# A minibinder against a putative phosphogluconate dehydrogenase from Escherichia coli

The surface covered on this target, a putative phosphogluconate dehydrogenase from *Escherichia coli*, consisted of a largely hydrophobic β-strand with helices and loops on either side. The 70-residue binder paired its first strand with the target strand and laid a helix along each flank. All structures and binding changes described here were predicted by a computational model, not observed in experiments.

Target sequence: MKTAFAESLSTDALVIDMSTIHPLQTDKLIADMQAKGFSMMDVPVGRTSANAITGTLLLLAGGTAEQVERATLILMAMGSELINAGGPGMGIRVKLINNYMSIALNALSAEAAVLCEALNLPFDVAVKVMSGTAAGKGHFTTSWPNKVLSGDLSPAFMIDLAHKDLGIAP

Starting binder: MSKKNRIFRIIISLDMPLEDSLKALKAVTGESDEPSDSEEEKAARKAAKAIKKRIDAKGFKNYSVVVLGS

The two are predicted to dock like this:
Amino acid sequence: MKTAFAESLSTDALVIDMSTIHPLQTDKLIADMQAKGFSMMDVPVGRTSANAITGTLLLLAGGTAEQVERATLILMAMGSELINAGGPGMGIRVKLINNYMSIALNALSAEAAVLCEALNLPFDVAVKVMSGTAAGKGHFTTSWPNKVLSGDLSPAFMIDLAHKDLGIAP
Amino acid sequence: MSKKNRIFRIIISLDMPLEDSLKALKAVTGESDEPSDSEEEKAARKAAKAIKKRIDAKGFKNYSVVVLGS
């Protein structure tokens, strides 16, 4: 009796994919694995391979609340911070938005450096100024908490404001 | 075949024999766990080894770490 009951209570495998791929490919993979009886999470990582060695990765967990709870202890063995991204496929989506922002910021920073050169402005001075403002610190932790994130202003309004400010120069 | 970004997945499988989940993953993705000489694979395997070392140090036993690529 107890053996038959225990055999009917199978433990579902939990597969954790830490790759960075297209979100629709992640969604399909999760669905295909589920159809084969395997629960799957998307948990891409932030930071670098050095952080993998020191156990200080940022873990961007996409999964159900049950999956995230089940995986938290093993994920925190390899990292120092876990962000629950809110559902299956949301880990990869948060990762791609972060990568987009990181790549765009690097390209913009390079343009600013070229402009500094054209103006004969020492770049170390420009970096010191920008590091003390939203330009270097980022808007998400400076200007946005009491504006866009509170709901007082929209992202669309911030785009319109940026167009107006940039349109001043010929 | 086009030159696309090579994908090397680090997979952690909990609470089951790795063979079943790995077989399913290979069937769905077409990817392989066979070693290659690529620098991308070397980096992924180094990261996977570091991850496994960290998890082992915490005393976890019913898990596996695998690198897959295409």
């Amino acid at each position: 009796m107890k053996t038959a009951f225990a055999e009917s209570l199978s433990t579902d495998a939990l597969v954790i994919d830490m790759s960075t791929i297209h979100p629709l490919q992640t969604d399909k993979l999760i669905a295909d694995m589920q159809a084969k009886g395997f629960s799957m999470m998307d948990v891409p990582v932030g930071r670098t391979s050095a952080n993998a060695i020191t156990g200080t990765l940022l873990l961007l967990a996409g999964g159900t609340a049950e999956q995230v709870e089940r995986a938290t202890l093993i994920l925190m063995a390899m990292g120092s911070e876990l962000i629950n991204a809110g559902g299956p496929g949301m880990g990869i989506r948060v990762k791609l938005i972060n990568n987009y922002m990181s790549i765009a910021l690097n390209a913009l920073s390079a343009e600013a450096a070229v402009l500094c050169e054209a103006l004969n402005l020492p770049f170390d001075v420009a970096v010191k100024v920008m590091s003390g403002t939203a330009a270097g610190k980022g808007h998400f932790t400076t200007s946005w908490p009491n504006k866009v994130l509170s709901g007082d202003l929209s992202p669309a309004f911030m785009i319109d404001l940026a167009h107006k400010d940039l349109g001043i120069a010929p | 075949m086009s030159k696309k970004n090579r994908i090397f997945r680090i997979i952690i499988s909990l609470d089951m024999p790795l063979e079943d989940s790995l077989k399913a993953l290979k069937a769905v993705t077409g990817e392989s766990d066979e070693p290659s000489d690529s620098e991308e694979e070397k980096a992924a395997r180094k990261a996977a080894k570091a991850i496994k070392k960290r998890i082992d140090a915490k005393g976890f036993k019913n898990y596996s770490v695998v690198v897959l690529g295409s």

Residues belong to the binder unless marked as the target's. At the start, I10, I12 and L14 formed backbone hydrogen bonds with target M18, I16 and L14, respectively. Salt bridges bracketed this pairing, from R9 to target D17 and from D15 to target R70. The first helix covered target L29, M33 and F38, while the second helix and following loop reached target I53, I74 and M78. Each variant was built on, and compared with, the current lead, initially the starting design.

## The paired strand and the first helix

With I7→T, R9→T and S13→W, computed binding went down. T9 still touched target S19 but had no salt bridge to target D17, and T7 let go of target I21. W13 reached target V15, M33 and F38, a gain that apparently did not offset the losses. The swaps were not kept.

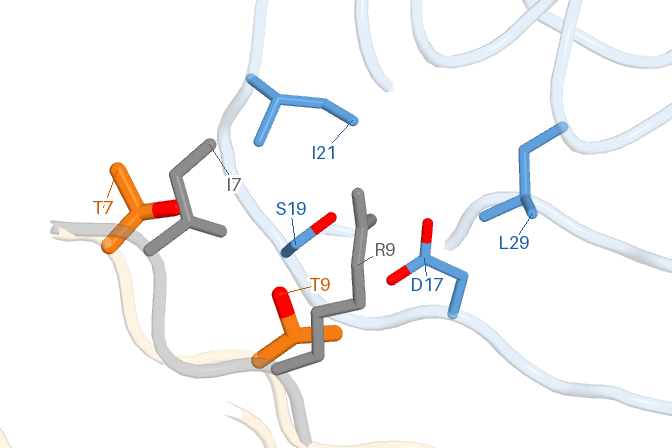
R9→T and I7→T near target D17, S19 and I21, with old side chains in gray, new ones in orange and target residues in blue. Only one of the repeated predictions is pictured each time, with dashes for its possible hydrogen bonds; the text counts only contacts that most of the models share.

The variant R9→K, I51→L and Y63→F weakened the modelled interaction. L51 and F63 preserved the contacts with target M78 and I74, respectively. K9 lay against target D17 without forming the salt bridge, suggesting that positive charge alone might not replace arginine's forked guanidinium group.

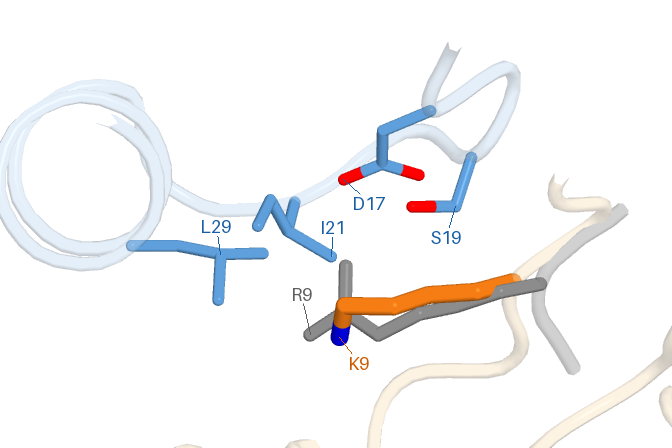
R9→K with target D17, S19, I21 and L29.

Predicted affinity decreased sharply with A24→V, T29→V and Y63→R. The binder could not be placed reliably, so new contacts could not be read. A24 had sat against target M33 and F38, and Y63 against target I74; crowding at the first site or charge at the second could have been responsible.

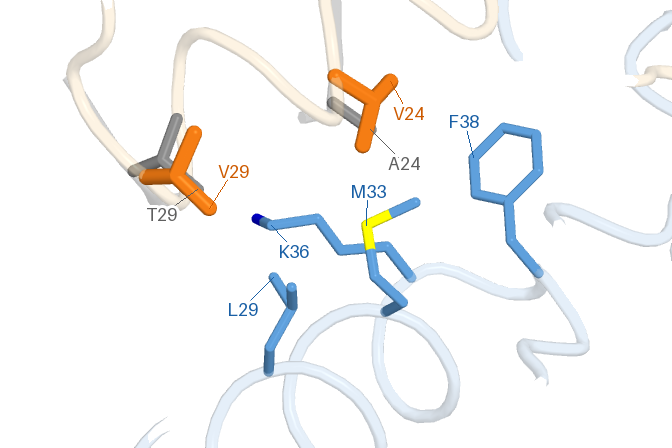
A24→V and T29→V with target L29, M33, K36 and F38.

Combining R9→A, D15→R and D20→E was predicted to be deleterious. Both original salt bridges disappeared, and E20 only grazed target F38. R15 found a new bridge to target D12 and a hydrogen bond to target S8, seemingly too little compensation. The starting design remained the current lead.

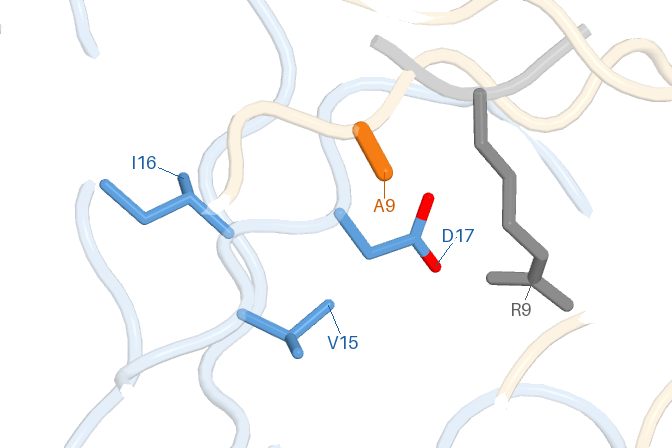
R9→A near target V15, I16 and D17, with the old binder laid onto the new pose.

## The flanking helices

M16→P, V28→A and R54→N together made the modelled interaction stronger, and this variant became the current lead. N54 hydrogen-bonded to the backbone of target A52 and I53, where arginine had engaged target I53 and T54, and F60 picked up target A77. Yet P16 and A28 gave up most of their predecessors' packing. Proline may have stiffened the loop, but the contacts did not clearly explain the gain.

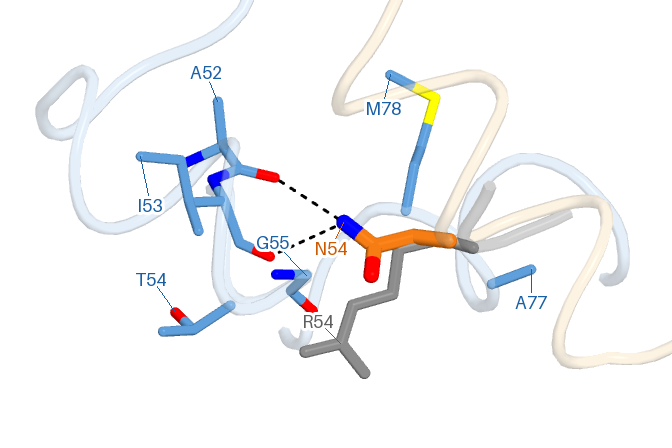
R54→N with target A52, I53, T54 and G55.

Adding S21→A and N54→L increased predicted affinity, and both swaps were carried forward. A21 stayed on target F38, while L54 traded the backbone hydrogen bonds for packing against target G55. Nonpolar side chains plausibly suited the aromatic ring and the surface left open by glycine, even though F60 lost target A77. Neither swap could be credited separately.

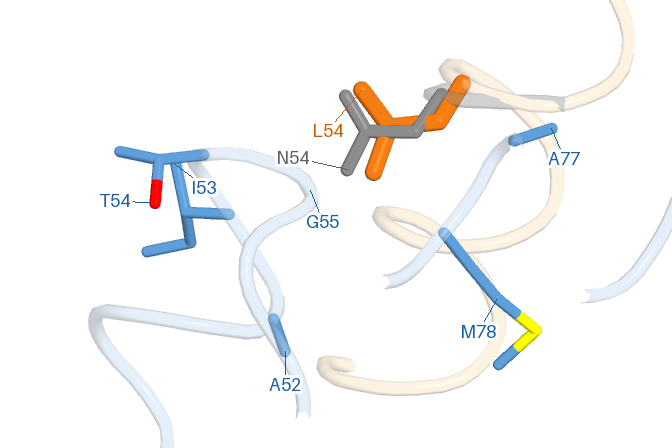
N54→L with target A52, I53, G55 and A77.

Computed binding fell steeply for R9→Y, I51→M and L54→F. M51 added target M18 to its contacts, and F54 spread over target I53, T54 and G55. Y9 moved onto target I21 and L29, abandoning the salt bridge to target D17. The wider hydrophobic coverage may have been a poor exchange for that charge pair.

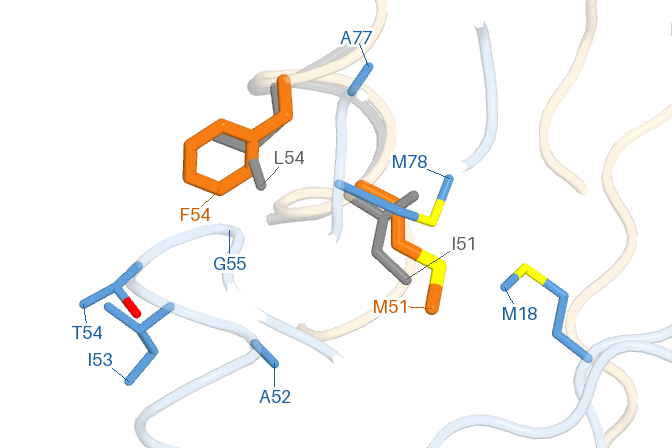
L54→F and I51→M with target M18, I53, T54, G55 and M78.

R9→K, D15→V and K58→V gave a much weaker modelled interaction. The binder shifted, and neither K9 nor V15 made a salt bridge. Although V58 touched target L73 as well as A77, releasing both ends of the paired strand probably mattered more.

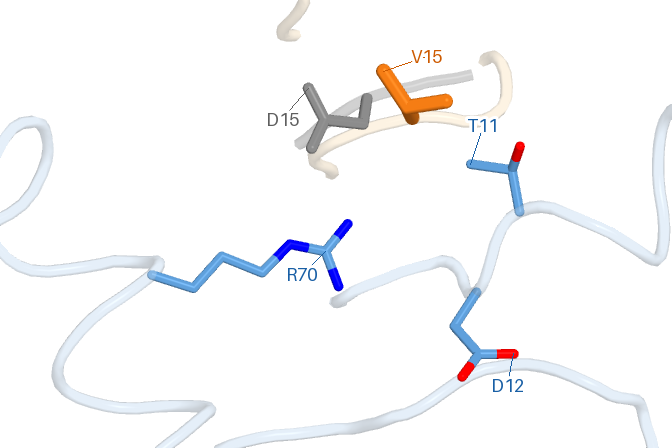
D15→V with target T11, D12 and R70.

## The strand and its neighbouring hydrophobic patch

The swaps I12→K, K58→R and F60→L were predicted to be strongly deleterious. No dependable binding arrangement emerged. I12 had nestled among target I16, M18 and M78, where burying a lysine's charge would be costly. Removing the F60 ring from target L73 and I74 may have added to the damage.

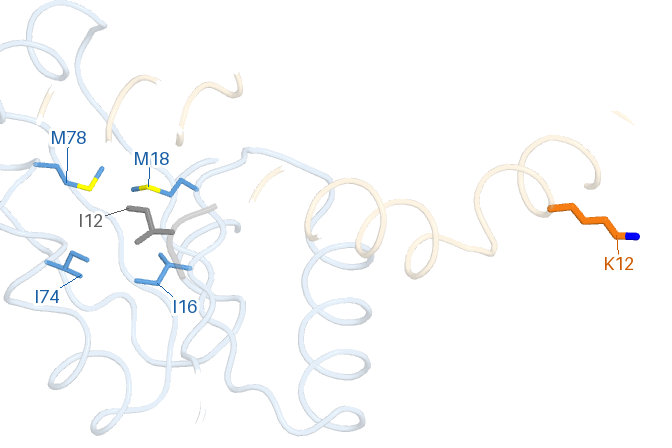
I12→K laid onto the earlier pose, with target I16, M18, I74 and M78.

With K4→E and L14→Y, predicted affinity decreased. Position 4 had no lasting contact in either form, which pointed to position 14. Tyrosine lost leucine's backbone hydrogen bond to target L14 and its packing against target I74, and the neighbouring D15 salt bridge broke. The ring was probably a poor fit for the leucine's space.

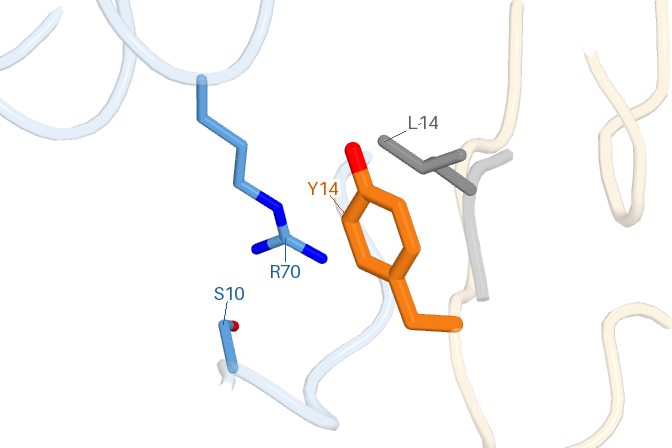
L14→Y near target S10 and R70, with the old binder laid onto the new pose.

Pairing R9→K with F60→V sent computed binding far down. Lysine again touched target D17 without a salt bridge, and the shorter V60 held target L73 but no longer reached target I74. Either loss could have contributed.

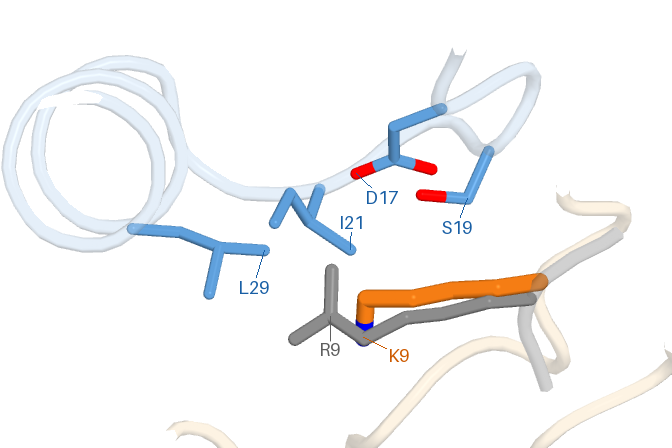
R9→K beside target D17, S19, I21 and L29.

For R9→I, A50→L and F60→E, the modelled interaction became far weaker. The binder's position was uncertain, leaving only the old contacts as clues. Isoleucine could not supply the charge that target D17 had paired with, and glutamate would have brought an acid to target L73 and I74. A50 had only brushed target A52 and I53.

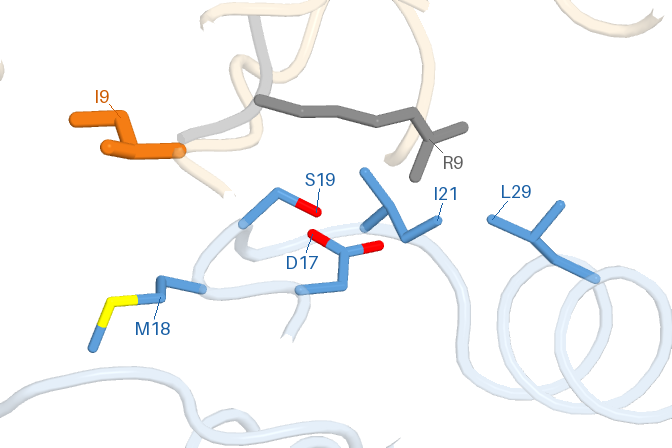
R9→I laid onto the earlier pose, with target D17, S19 and I21.

For K4→E, I7→K and S13→L, computed binding went up, and all three swaps entered the current lead. Serine had scarcely reached target V15, whereas L13 packed against it, and L25 now did too. Neither E4 nor K7 held a persistent contact, so better hydrophobic cover of the target strand was the likeliest explanation, though it was not isolated.

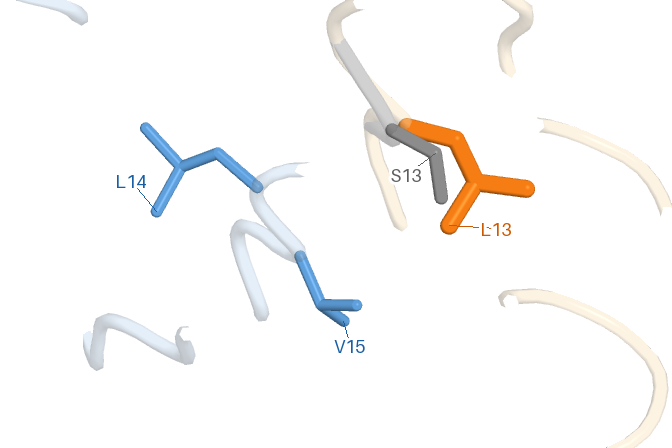
S13→L with target L14 and V15.

I10→V, I12→E and L14→D caused a large decrease in predicted affinity. The binder adopted a different pose in which all three positions lost their target contacts, including the backbone hydrogen bonds. Two acids facing the nonpolar surface of target I16, M18 and I74 probably made the strand pairing untenable.

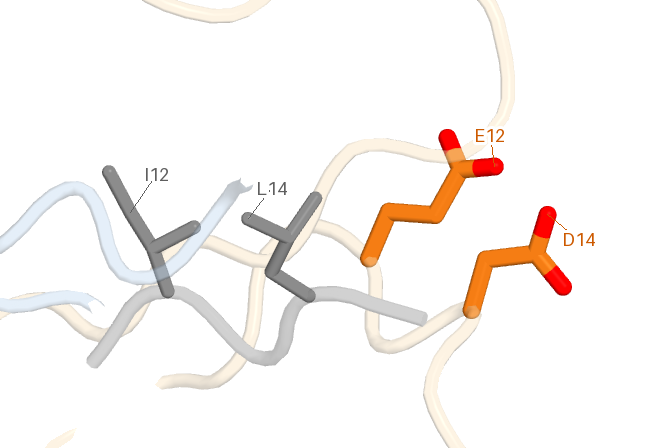
I12→E and L14→D, with the old binder laid onto the new pose and no target residue near enough to draw.

A variant carrying I12→K, L14→V and D15→E was predicted to be highly deleterious. It yielded no trustworthy pose, like the earlier variant with K12. Charge against target I16 and M18 was the shared suspect, although the swaps at 14 and 15 could also have disturbed contacts with target I74 and R70.

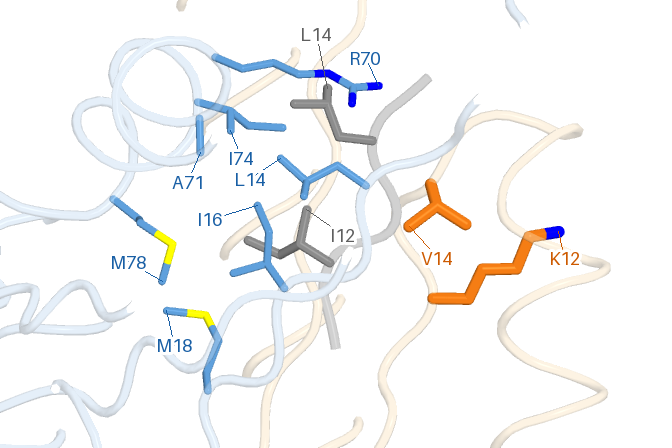
I12→K and L14→V laid onto the earlier pose, with target L14, I16, M18 and I74.

## The first helix and the adjoining strand and loop

M1→L with A24→V lowered computed binding. Position 1 stayed out of the interface. V24 touched the same target residues as alanine, M33, K36 and F38, but L25 lost target V15. The branched side chain may have propped the helix away from the surface, consistent with the earlier V24 variant.

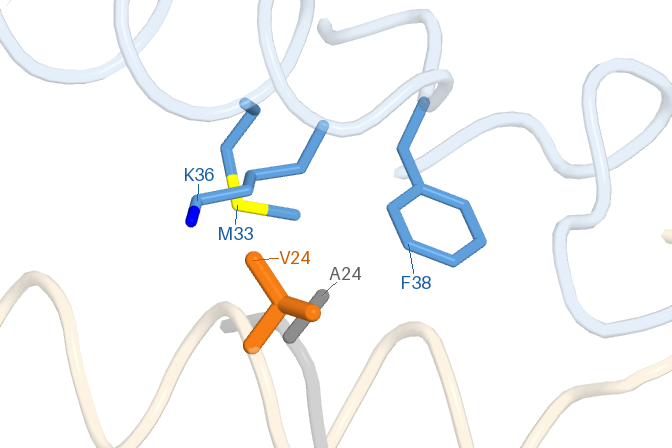
A24→V with target M33, K36 and F38.

After I11→R, A21→F and I55→R, the modelled interaction was much weaker. The complex could not be modelled with confidence. Phenylalanine may have crowded target F38, and R55 would have placed a charge by target I74. Any attraction between R11 and target D17 was evidently insufficient.

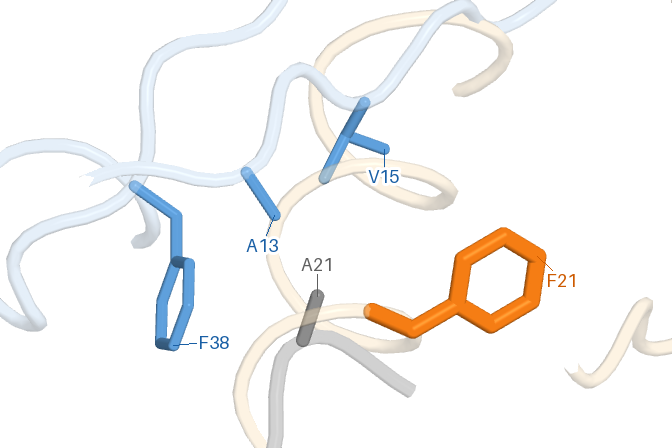
A21→F laid onto the earlier pose, with target A13, V15 and F38.

Predicted affinity decreased with R6→F, I10→V and P16→M. F6 made no stable contact, V10 kept the backbone bond to target M18, and the restored M16 packed against target A13, L14, V15 and F38. D20 lost target F38, but overall the contacts did not account for the decline. Proline's rigidity may have been worth more than methionine's packing.

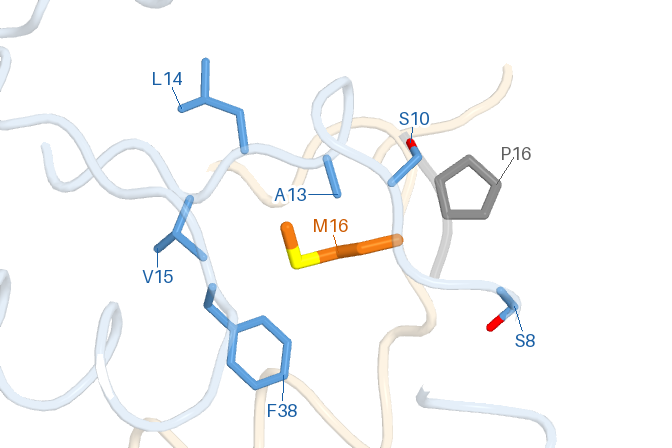
P16→M with target A13, L14, V15 and F38.

Computed binding dropped greatly with I11→S, L25→A and F60→W. No reliable placement was found. I11 had rested on target D17 and L25 on target V15, L29 and M33, so shrinking both probably hollowed out that side of the interface. The effect of tryptophan near target L73 and I74 could not be separated.

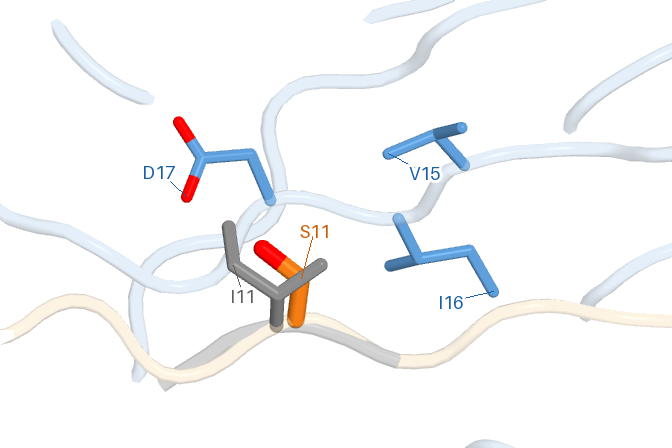
I11→S with target V15, I16 and D17.

## The interface as a whole

The best design carried K4→E, I7→K, S13→L, M16→P, S21→A, V28→A and R54→L, the last by way of asparagine. Its interface was modelled with confidence, and its predicted binding was far stronger than that of the start.

Final binder: MSKENRKFRIIILLDPPLEDALKALKAATGESDEPSDSEEEKAARKAAKAIKKLIDAKGFKNYSVVVLGS

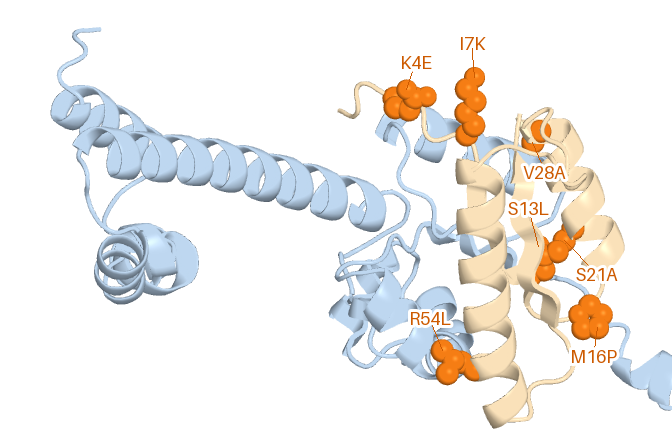
The final complex, with the target in pale blue, the binder in pale orange and side chains that differ from the start as orange spheres.

The predictions favored a binder strand paired through positions 10, 12 and 14 with target M18, I16 and L14. Aliphatic side chains suited it: isoleucine at 12, leucine at 14, and leucine at 13 over target V15. They also favored R9 and D15 as partners for target D17 and R70. Every variant that replaced either fared worse, although always alongside other swaps.

On the flanks, the preferred pattern was alanine at 21 and 24 close to target F38, leucine at 25 over target V15, L29 and M33, and leucine at 54 against target G55. I51, I55 and F60 covered the patch of target L73, I74 and M78, and proline at 16 accompanied better predictions despite little contact.

The predictions argued against charges at the hydrophobic positions 12, 14, 55 and 60, extra bulk at 14, 21 and 24, and smaller side chains at 25 and 60. Because swaps came in groups, these remained inferences, but added contacts never made up for a lost salt bridge or broken strand pairing in the modelled variants.